An arginine, flanked by glutamates on the neighbouring stretch of chain, is the most distinctive residue of this site on a cupin type-2 domain-containing protein from an Acidobacteriota bacterium. The binder is an antibody Fv. Every structure and binding outcome here is computed, and none has been measured.

Target sequence: MTVNMFDELMEKEQMPGFKGRFVHTDRMTIVRWDIAEGAVLPEHSHSQEQITTILSGEFEMVIDGQPHQMVEGSVAVIPSNTVHKGRALTACRAFDVWSPVRDDYQ

Starting antibody: VH: QVQLQQSGGGSVKPGGSLKLSCSASGFNITSYYMSWVRQTPEKRLEWVASMFSDRLPDYPDTVKGRFTISRDTVKNIVYLQMSSLRSEDTAMYYCVRFELGSAYWGQGTTVTVSS VL: DVLLTQTPLSLPVSLGEQASISCRSSQSLPKVFGGYYLEWYLQKPGQSPKLLIYKASDRASGVPDRFSGSGSGTDFTLKISRVEAEDLGIYYCFQRLYFPYTFGGGTKLEIK

In silico complex, binder last:
């Protein structure tokens, strides 16, 4: 059992403009993202369920073909295998949570 | 099905302007990156514009400030406004919907810039 | 900018031969969502380009399994196991991860 500060975790640029600090458990992955203005979230899907919370900034996300404007305090639920993509309209900070673990992030 | 029908184009002198149109059917342009790609007479392909949101269009430096991508989401049309045209802008211009695992290209529209 | 250098520029083949086309990136492309965001297109004479391969190695729908892509980082390859007449044309690699998005210079596949 370990308590950490996000600011002390190693930052990884997982894709252009998406700098994340990750915590993995046996069943979950979480990340705090710092996202550059204009950064593109490429279209993808994954078997993990996802919850995305916008902590600051504006992020436009298309989930299952439907566009959503996400702002500070927005929470999105992305079901398993649901295609999504997006773009940061400003610099953003966000939390993503997946279950099960996002093995492809390490 | 998904179709991209292009119009506009033609011949202009250097310094001139043209507006290209790309009418989309079978999908809503607001849900996709819409792009313009040109093919020079030497058969080189060059990306020249993309937009996902009206707020953040993207351009390479070669056309930035001279080309503007825009859209009419009611008519489902993507535009490329070209200004201050140069001879090196002579190309076949394609409207393209890029996505993961597929890409849909319009039929192409020729732009010729010559004295 | 990410420069994509294709070799060879022209590739003459006999029908039924294997063909191999190289695309070298001036910068290492990172692995994103289990793949490299590098694509291969074929443009047949008089047609718009058509997508063959995405994420460096995944075939687009309807693309025959004689087409395969591979590679990582800076070096990517398209192979055609047995060339057919319908495969003739110009092949382009394309990256759309870093702005500006960039194409390779093209490789013309033609009959000997």
């Amino acid at each position: 059992m370990t308590v950490n500060m996000f600011d002390e975790l190693m930052e990884k640029e997982q894709m252009p403009g998406f700098k994340g600090r990750f915590v993995h458990t046996d069943r979950m992955t979480i990340v705090r993202w710092d996202i550059a203005e204009g950064a593109v979230l490429p279209e993808h899907s994954h078997s993990q369920e996802q919850i995305t919370t916008i902590l600051s900034g504006e992020f436009e996300m298309v989930i299952d073909g439907q566009p959503h404007q996400m702002v500070e305090g927005s929470v999105a639920v992305i079901p398993s295998n649901t295609v999504h993509k997006g773009r940061a309209l400003t610099a953003c900070r966000a939390f993503d949570v997946w279950s099960p673990v996002r093995d492809d992030y390490q | 099905q998904v179709q991209l029908q292009q119009s506009g184009g033609g011949s202009v002198k250097p310094g001139g302007s043209l507006k290209l149109s790309c009418s989309a059917s079978g999908f809503n342009i607001t849900s996709y990156y819409m792009s313009w790609v040109r093919q020079t007479p030497e058969k080189r392909l060059e990306w020249v514009a993309s937009m996902f949101s009206d707020r953040l269009p993207d351009y390479p430096d070669t056309v930035k400030g001279r080309f503007t991508i825009s859209r009419d989401t009611v008519k489902n049309i993507v535009y490329l406004q070209m200004s201050s045209l140069r001879s090196e802008d002579t190309a076949m211009y394609y409207c393209v919907r890029f996505e993961l695992g597929s890409a849909y290209w319009g039929q192409g529209t020729t732009v010729t810039v010559s004295s | 900018d990410v420069l994509l250098t294709q070799t060879p520029l022209s590739l003459p083949v006999s029908l039924g031969e294997q063909a191999s086309i190289s695309c070298r990136s001036s910068q290492s492309l990172p692995k994103v969502f289990g793949g490299y965001y590098l694509e291969w297109y074929l443009q047949k004479p008089g047609q718009s380009p058509k997508l063959l391969i995405y994420k460096a190695s995944d075939r687009a729908s309807g693309v025959p399994d004689r087409f395969s892509g591979s590679g990582s980082g800076t070096d990517f390859t398209l192979k055609i196991s047995r060339v057919e007449a319908e495969d003739l044309g110009i092949y382009y690699c394309f990256q759309r991860l870093y702005f500006p998005y960039t194409f390779g210079g093209g490789t013309k596949l033609e009959i000997k």

Numbering runs sequentially along each chain rather than by an antibody scheme. Antibody residues are marked heavy or light, and all others belong to the target. The arginine is Arg87, which initially pairs with heavy Asp58.

Heavy Glu99 in CDR-H3 lies near the like-charged Glu43, while light Phe33 in CDR-L1 rests against Met15, Leu41, Pro42 and His44. How does heavy Glu99Ser/light Phe33Leu compare with the starting design?

It ranks better and becomes the running best. The serine only grazes Glu43, and the leucine keeps the ring's partners except Leu41. Relief of charge repulsion may help in this setting, though the two mutations are not separated.

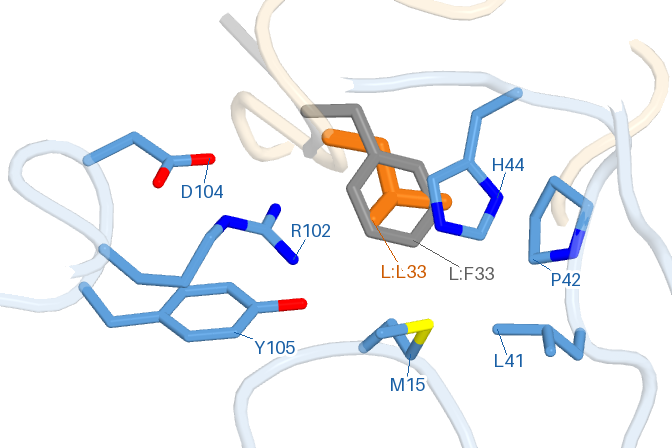
Light Phe33Leu beside Met15, Leu41, Pro42 and His44, with the old side chain gray, the new one orange and target residues blue. In every panel, a dashed line is a polar contact in that particular model; the discussion ignores those that don't recur across predictions.

What follows from heavy Tyr33Thr/Leu56Ala? The CDR-H1 tyrosine leans on Val40. The CDR-H2 leucine touches Arg87 and Leu89, and its backbone hydrogen-bonds to Arg87.

This candidate is more likely to bind, by the model, and both mutations are carried forward. Heavy Thr33 hydrogen-bonds to Lys85, while heavy Ala56 keeps only a packing contact with Arg87. Light Tyr37 loses a hydrogen bond to the Glu43 backbone. Smaller side chains may let the heavy loops settle more comfortably against the target's strands.

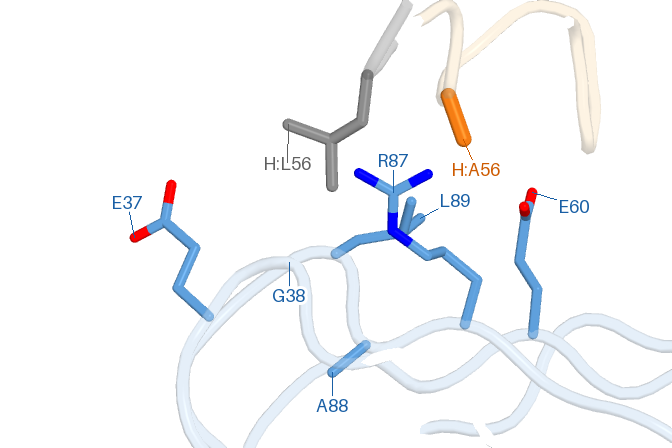
Heavy Leu56Ala near Glu60, Arg87 and Leu89.

Heavy Ser53 hydrogen-bonds to Glu60, and heavy Leu100 lies against Glu43, bonding to it through its own backbone. What does heavy Ser53Gly/Leu100Ala do?

It ranks far worse, and the model cannot place the antibody with confidence. Glycine has no hydroxyl to offer the carboxylate, and alanine has less surface for packing. Either loss could be responsible.

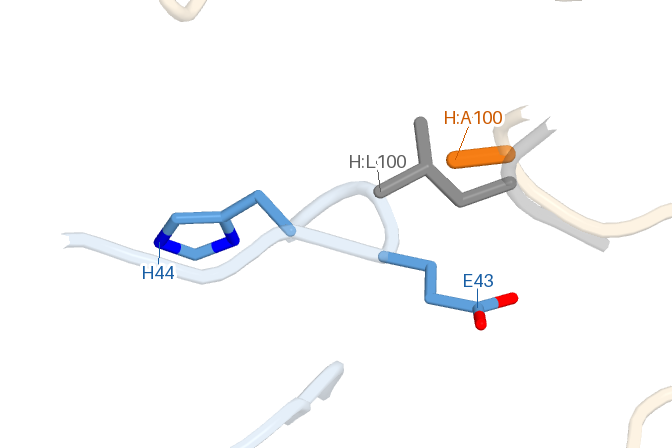
Heavy Leu100Ala near Glu43 and His44, laid onto the earlier design's pose.

How does heavy Ala56Thr/Asp58Gly fare, given that the alanine touches Arg87 and the aspartate forms a salt bridge with it?

By the model, it is far less likely to bind, and no reliable pose emerges. Removing the arginine's charge partner is a plausible cause, although the branched threonine may also crowd the loop.

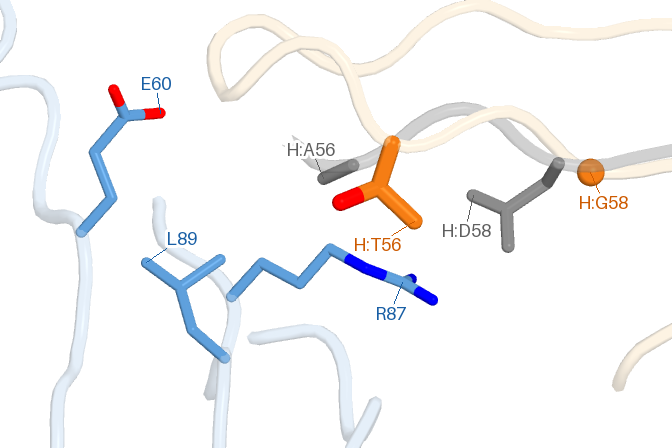
Heavy Ala56Thr/Asp58Gly near Glu60, Arg87 and Leu89.

Heavy Ser99 brushes Glu43, and light Leu33 meets Met15, Pro42 and His44. What happens when heavy Ser99Glu/light Leu33Phe restores the original residues?

The ranking is about the same, so the running best stays. The phenylalanine regains Leu41, the glutamate now only skims Glu43, and heavy Thr33 loses its bond to Lys85. The earlier advantage of serine and leucine therefore seems to depend on the surrounding residues.

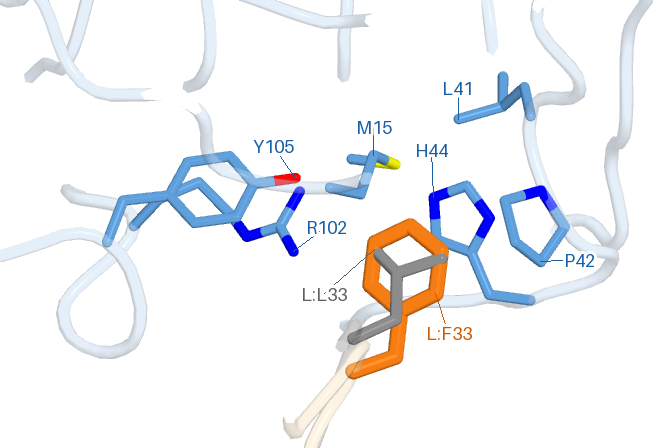
Light Leu33Phe beside Met15, Leu41, Pro42 and His44.

Heavy Ser31 nestles against Gly65 and hydrogen-bonds to that residue's backbone, while its own backbone bonds to Lys85. Light Val32 touches Met15. Where does heavy Ser31Gly/light Val32Phe rank?

It ranks worse than the running best. The glycine makes only faint contact with Val62, Gly65 and Lys85. The new ring reaches Met15, Pro42 and His44, and light Tyr37 regains its bond to the Glu43 backbone, but light Leu33 loses Met15. The ring may merely compete with its neighbour, offering little in return for the serine's hydrogen bonds.

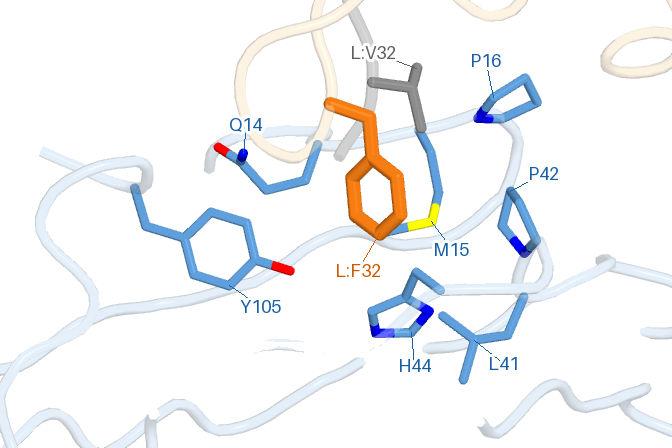
Light Val32Phe near Met15, Pro42 and His44.

Heavy Phe52 in CDR-H2 lies across Glu60, Lys85, Gly86 and Arg87. What is the effect of adding a hydroxyl through heavy Phe52Tyr?

The candidate ranks far worse and has no dependable pose. This mutation stands alone, so the effect is its own. The ring probably fits closely over the backbone at Gly86, where a hydroxyl could clash or be buried without a partner.

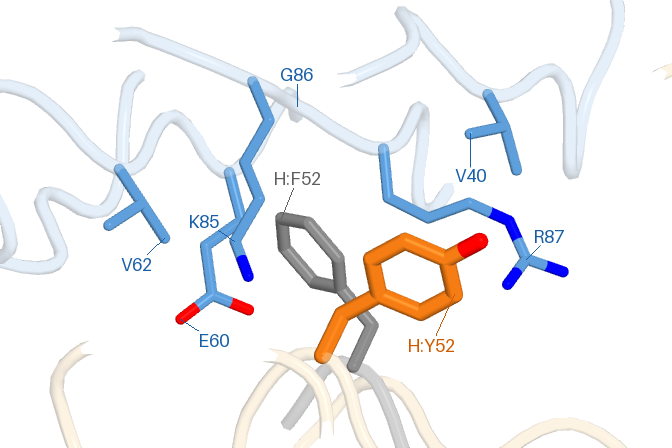
Heavy Phe52Tyr among Val40, Glu60, Val62, Lys85, Gly86 and Arg87.

What comes of heavy Ser31Phe/light Phe99Leu, which replaces the serine bonded to Gly65 and Lys85 along with the CDR-L3 ring resting on Val40?

Binding is far less likely, by the model, and the antibody shifts position. Heavy Phe31 lies along Gly65, Gln66 and Pro67 without the serine's hydrogen bonds, and light Leu99 scarcely reaches Val40 and Arg87. Extra bulk on one side and weaker packing on the other may together unseat the antibody.

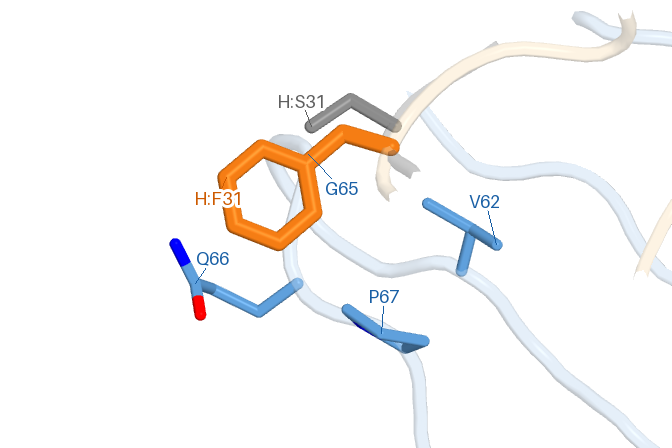
Heavy Ser31Phe near Val62, Gly65, Gln66 and Pro67.

Heavy Thr33 hydrogen-bonds to Lys85, and light Val32 makes a nonpolar contact with Met15. How does the model judge heavy Thr33Gln/light Val32His?

It ranks the candidate far worse and finds no convincing placement. Glutamine can form hydrogen bonds too, but its length may not suit the gap, and histidine brings polarity to a greasy contact. Their separate effects are unknown.

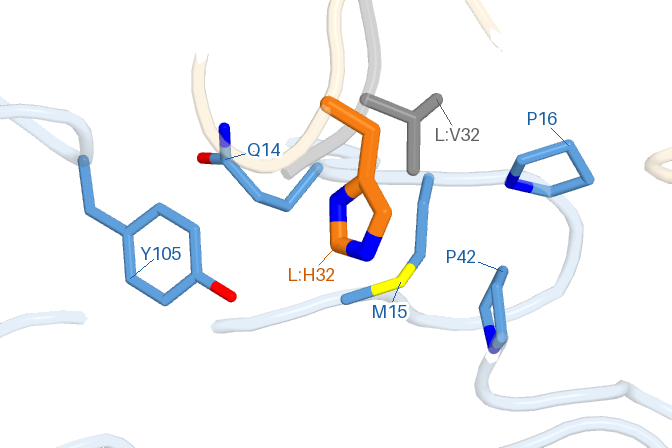
Light Val32His near Gln14, Met15, Pro16 and Pro42.

In CDR-L3, light Leu97 touches Pro16 and light Phe99 covers Val40. What does light Leu97Val/Phe99Asn change?

The antibody becomes far less likely to bind, by the model, and its pose is uncertain. Both target residues offer nonpolar surface, which a shorter valine and a small polar asparagine would probably cover poorly.

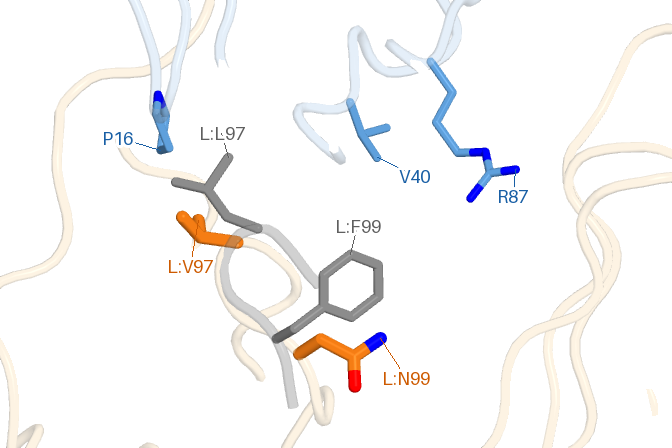
Light Leu97Val/Phe99Asn near Pro16, Val40 and Arg87.

What about heavy Ser31Asn/light Leu33Phe? The serine bonds to Gly65 and Lys85, and the leucine sits against Met15, Pro42 and His44.

This pair ranks worse. The asparagine keeps the contact and hydrogen bond with Gly65, but the backbone bond to Lys85 disappears. The phenylalanine adds Leu41, and light Tyr37 bonds to the Glu43 backbone. Since light Phe33 also appeared in a candidate that ranked level, suspicion falls on the asparagine, which may be too large to serve both of the serine's partners.

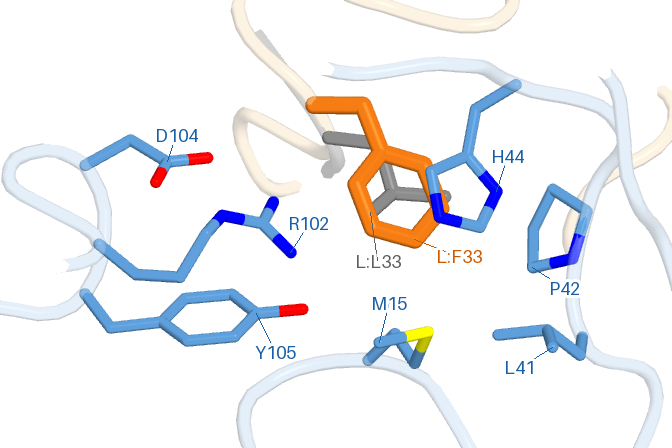
Light Leu33Phe near Met15, Leu41, Pro42 and His44.

Heavy Ser53 offers its hydroxyl to Glu60, and heavy Leu100 holds Glu43 through packing and a backbone bond. How does heavy Ser53Leu/Leu100Val turn out?

It ranks far worse, with no trustworthy pose. Leucine puts nonpolar bulk beside a carboxylate, and valine branches close to the bonding backbone. As with the glycine and alanine pair, both positions change together, so neither can be singled out.

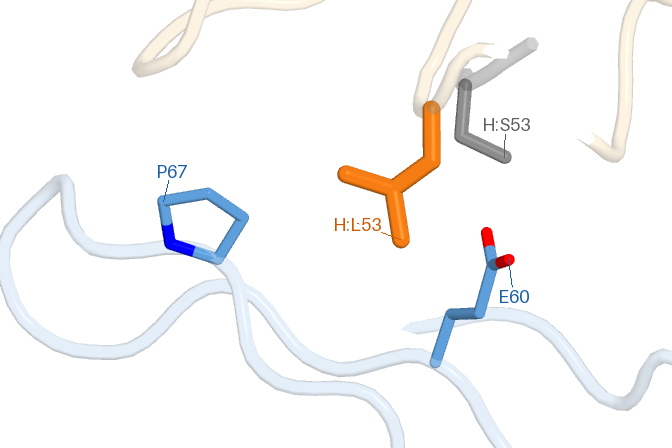
Heavy Ser53Leu near Glu60 and Pro67.

With heavy Thr33 bonded to Lys85 and light Phe99 against Val40, what is the result of heavy Thr33Met/light Phe99Tyr?

The model makes this candidate far less likely to bind and cannot settle on a pose. Methionine is longer and lacks threonine's hydroxyl, while tyrosine adds a polar tip to a ring on nonpolar surface. Either could disturb the fit.

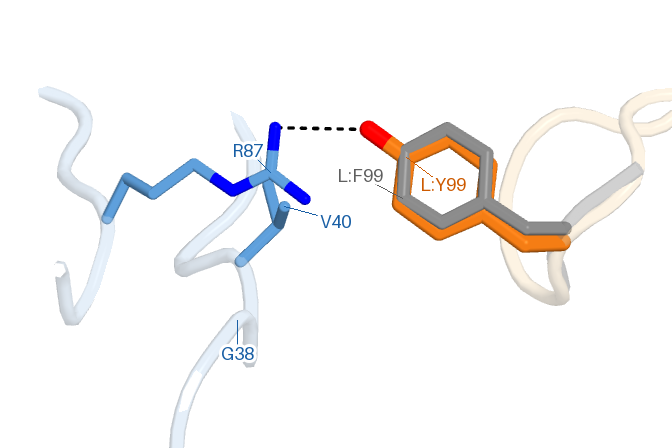
Light Phe99Tyr near Gly38, Val40 and Arg87.

Heavy Pro57 sits in CDR-H2 between two residues that touch Arg87, yet has no steady target contact itself. What does heavy Pro57Lys do?

It ranks better and becomes the running best. The lysine makes no lasting contact either, and heavy Thr33 loses its bond to Lys85, so the contacts do not explain the gain. Freeing the backbone from proline's ring, or adding positive charge toward an acidic target, might contribute.

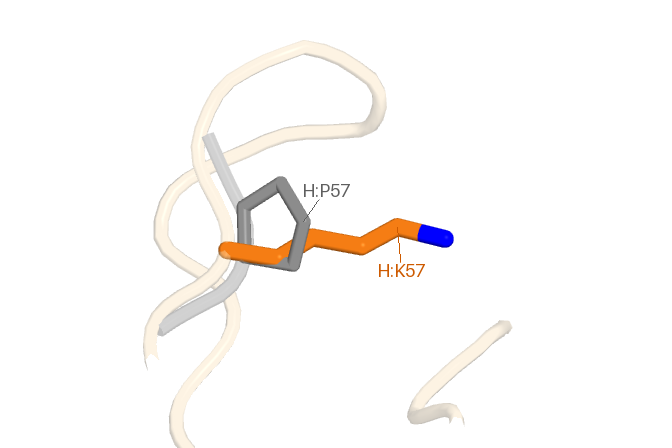
Heavy Pro57Lys, with no target residue close enough to be drawn.

Heavy Ala56 touches only Arg87. How does the larger side chain of heavy Ala56Val compare?

It is less likely to bind, by the model, and the alanine stays. The valine reaches Leu89 as well as Arg87, heavy Thr33 regains Lys85, and light Phe99 now touches Arg87. However, heavy Ser31 loses its backbone bond to Lys85. Added bulk may nudge the heavy loops out of position, which would fit the candidates with leucine and threonine here.

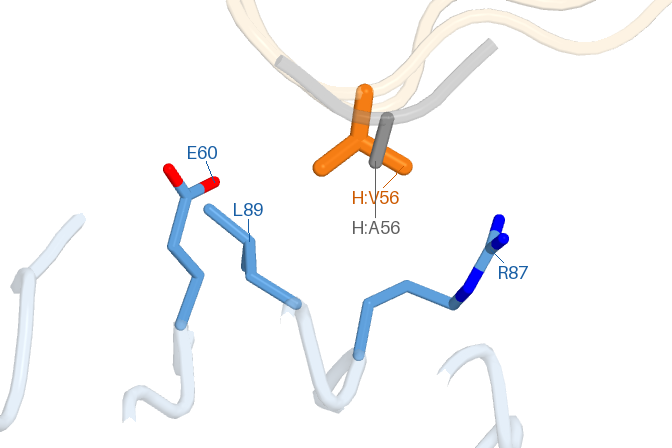
Heavy Ala56Val near Glu60, Arg87 and Leu89.

The best design overall carries heavy Tyr33Thr/Leu56Ala/Pro57Lys/Glu99Ser and light Phe33Leu. It ranks far better than the start, and its predicted interface is confident.

Final antibody: VH: QVQLQQSGGGSVKPGGSLKLSCSASGFNITSYTMSWVRQTPEKRLEWVASMFSDRAKDYPDTVKGRFTISRDTVKNIVYLQMSSLRSEDTAMYYCVRFSLGSAYWGQGTTVTVSS VL: DVLLTQTPLSLPVSLGEQASISCRSSQSLPKVLGGYYLEWYLQKPGQSPKLLIYKASDRASGVPDRFSGSGSGTDFTLKISRVEAEDLGIYYCFQRLYFPYTFGGGTKLEIK

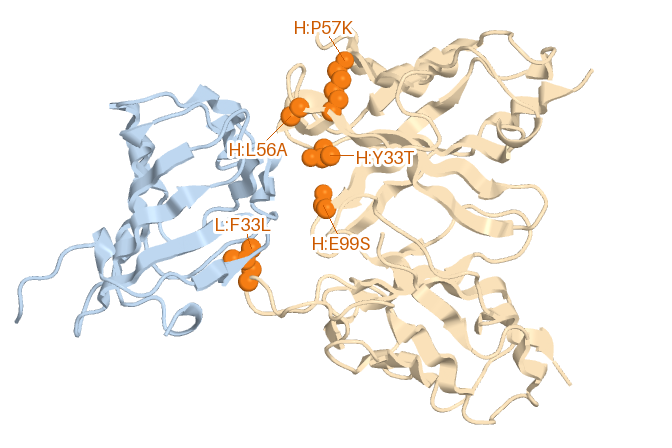
The whole final complex, with the target pale blue, the antibody pale orange and the side chains that differ from the start as orange spheres.

The predictions favor a close fit of CDR-H2 around Arg87: phenylalanine at heavy 52 over the strand, a small alanine at heavy 56, and aspartate at heavy 58 for the salt bridge. Lysine is preferred to proline at heavy 57. Heavy Arg55, never varied, pairs with Glu58. Serines at heavy 31 and 53 supply compact hydrogen bonds to Gly65, Lys85 and Glu60, and heavy Leu100 holds Glu43. Threonine suits heavy 33, although its bond to Lys85 appears dispensable.

On the light chain, the predictions favor mostly nonpolar cover: Val32 and Leu33 over Met15, Pro42 and His44, Tyr37 on Pro42, Leu97 and Tyr98 on Pro16, and Phe99 on Val40. Light 33 and heavy 99 appear to allow some latitude.

The clearest things to avoid are tyrosine at heavy 52 and valine at heavy 56, each tested alone. Paired mutations also argue, less directly, against losing either serine or the aspartate, shortening heavy Leu100, placing long side chains at heavy 33, and shrinking or adding polarity to the light chain's nonpolar contacts.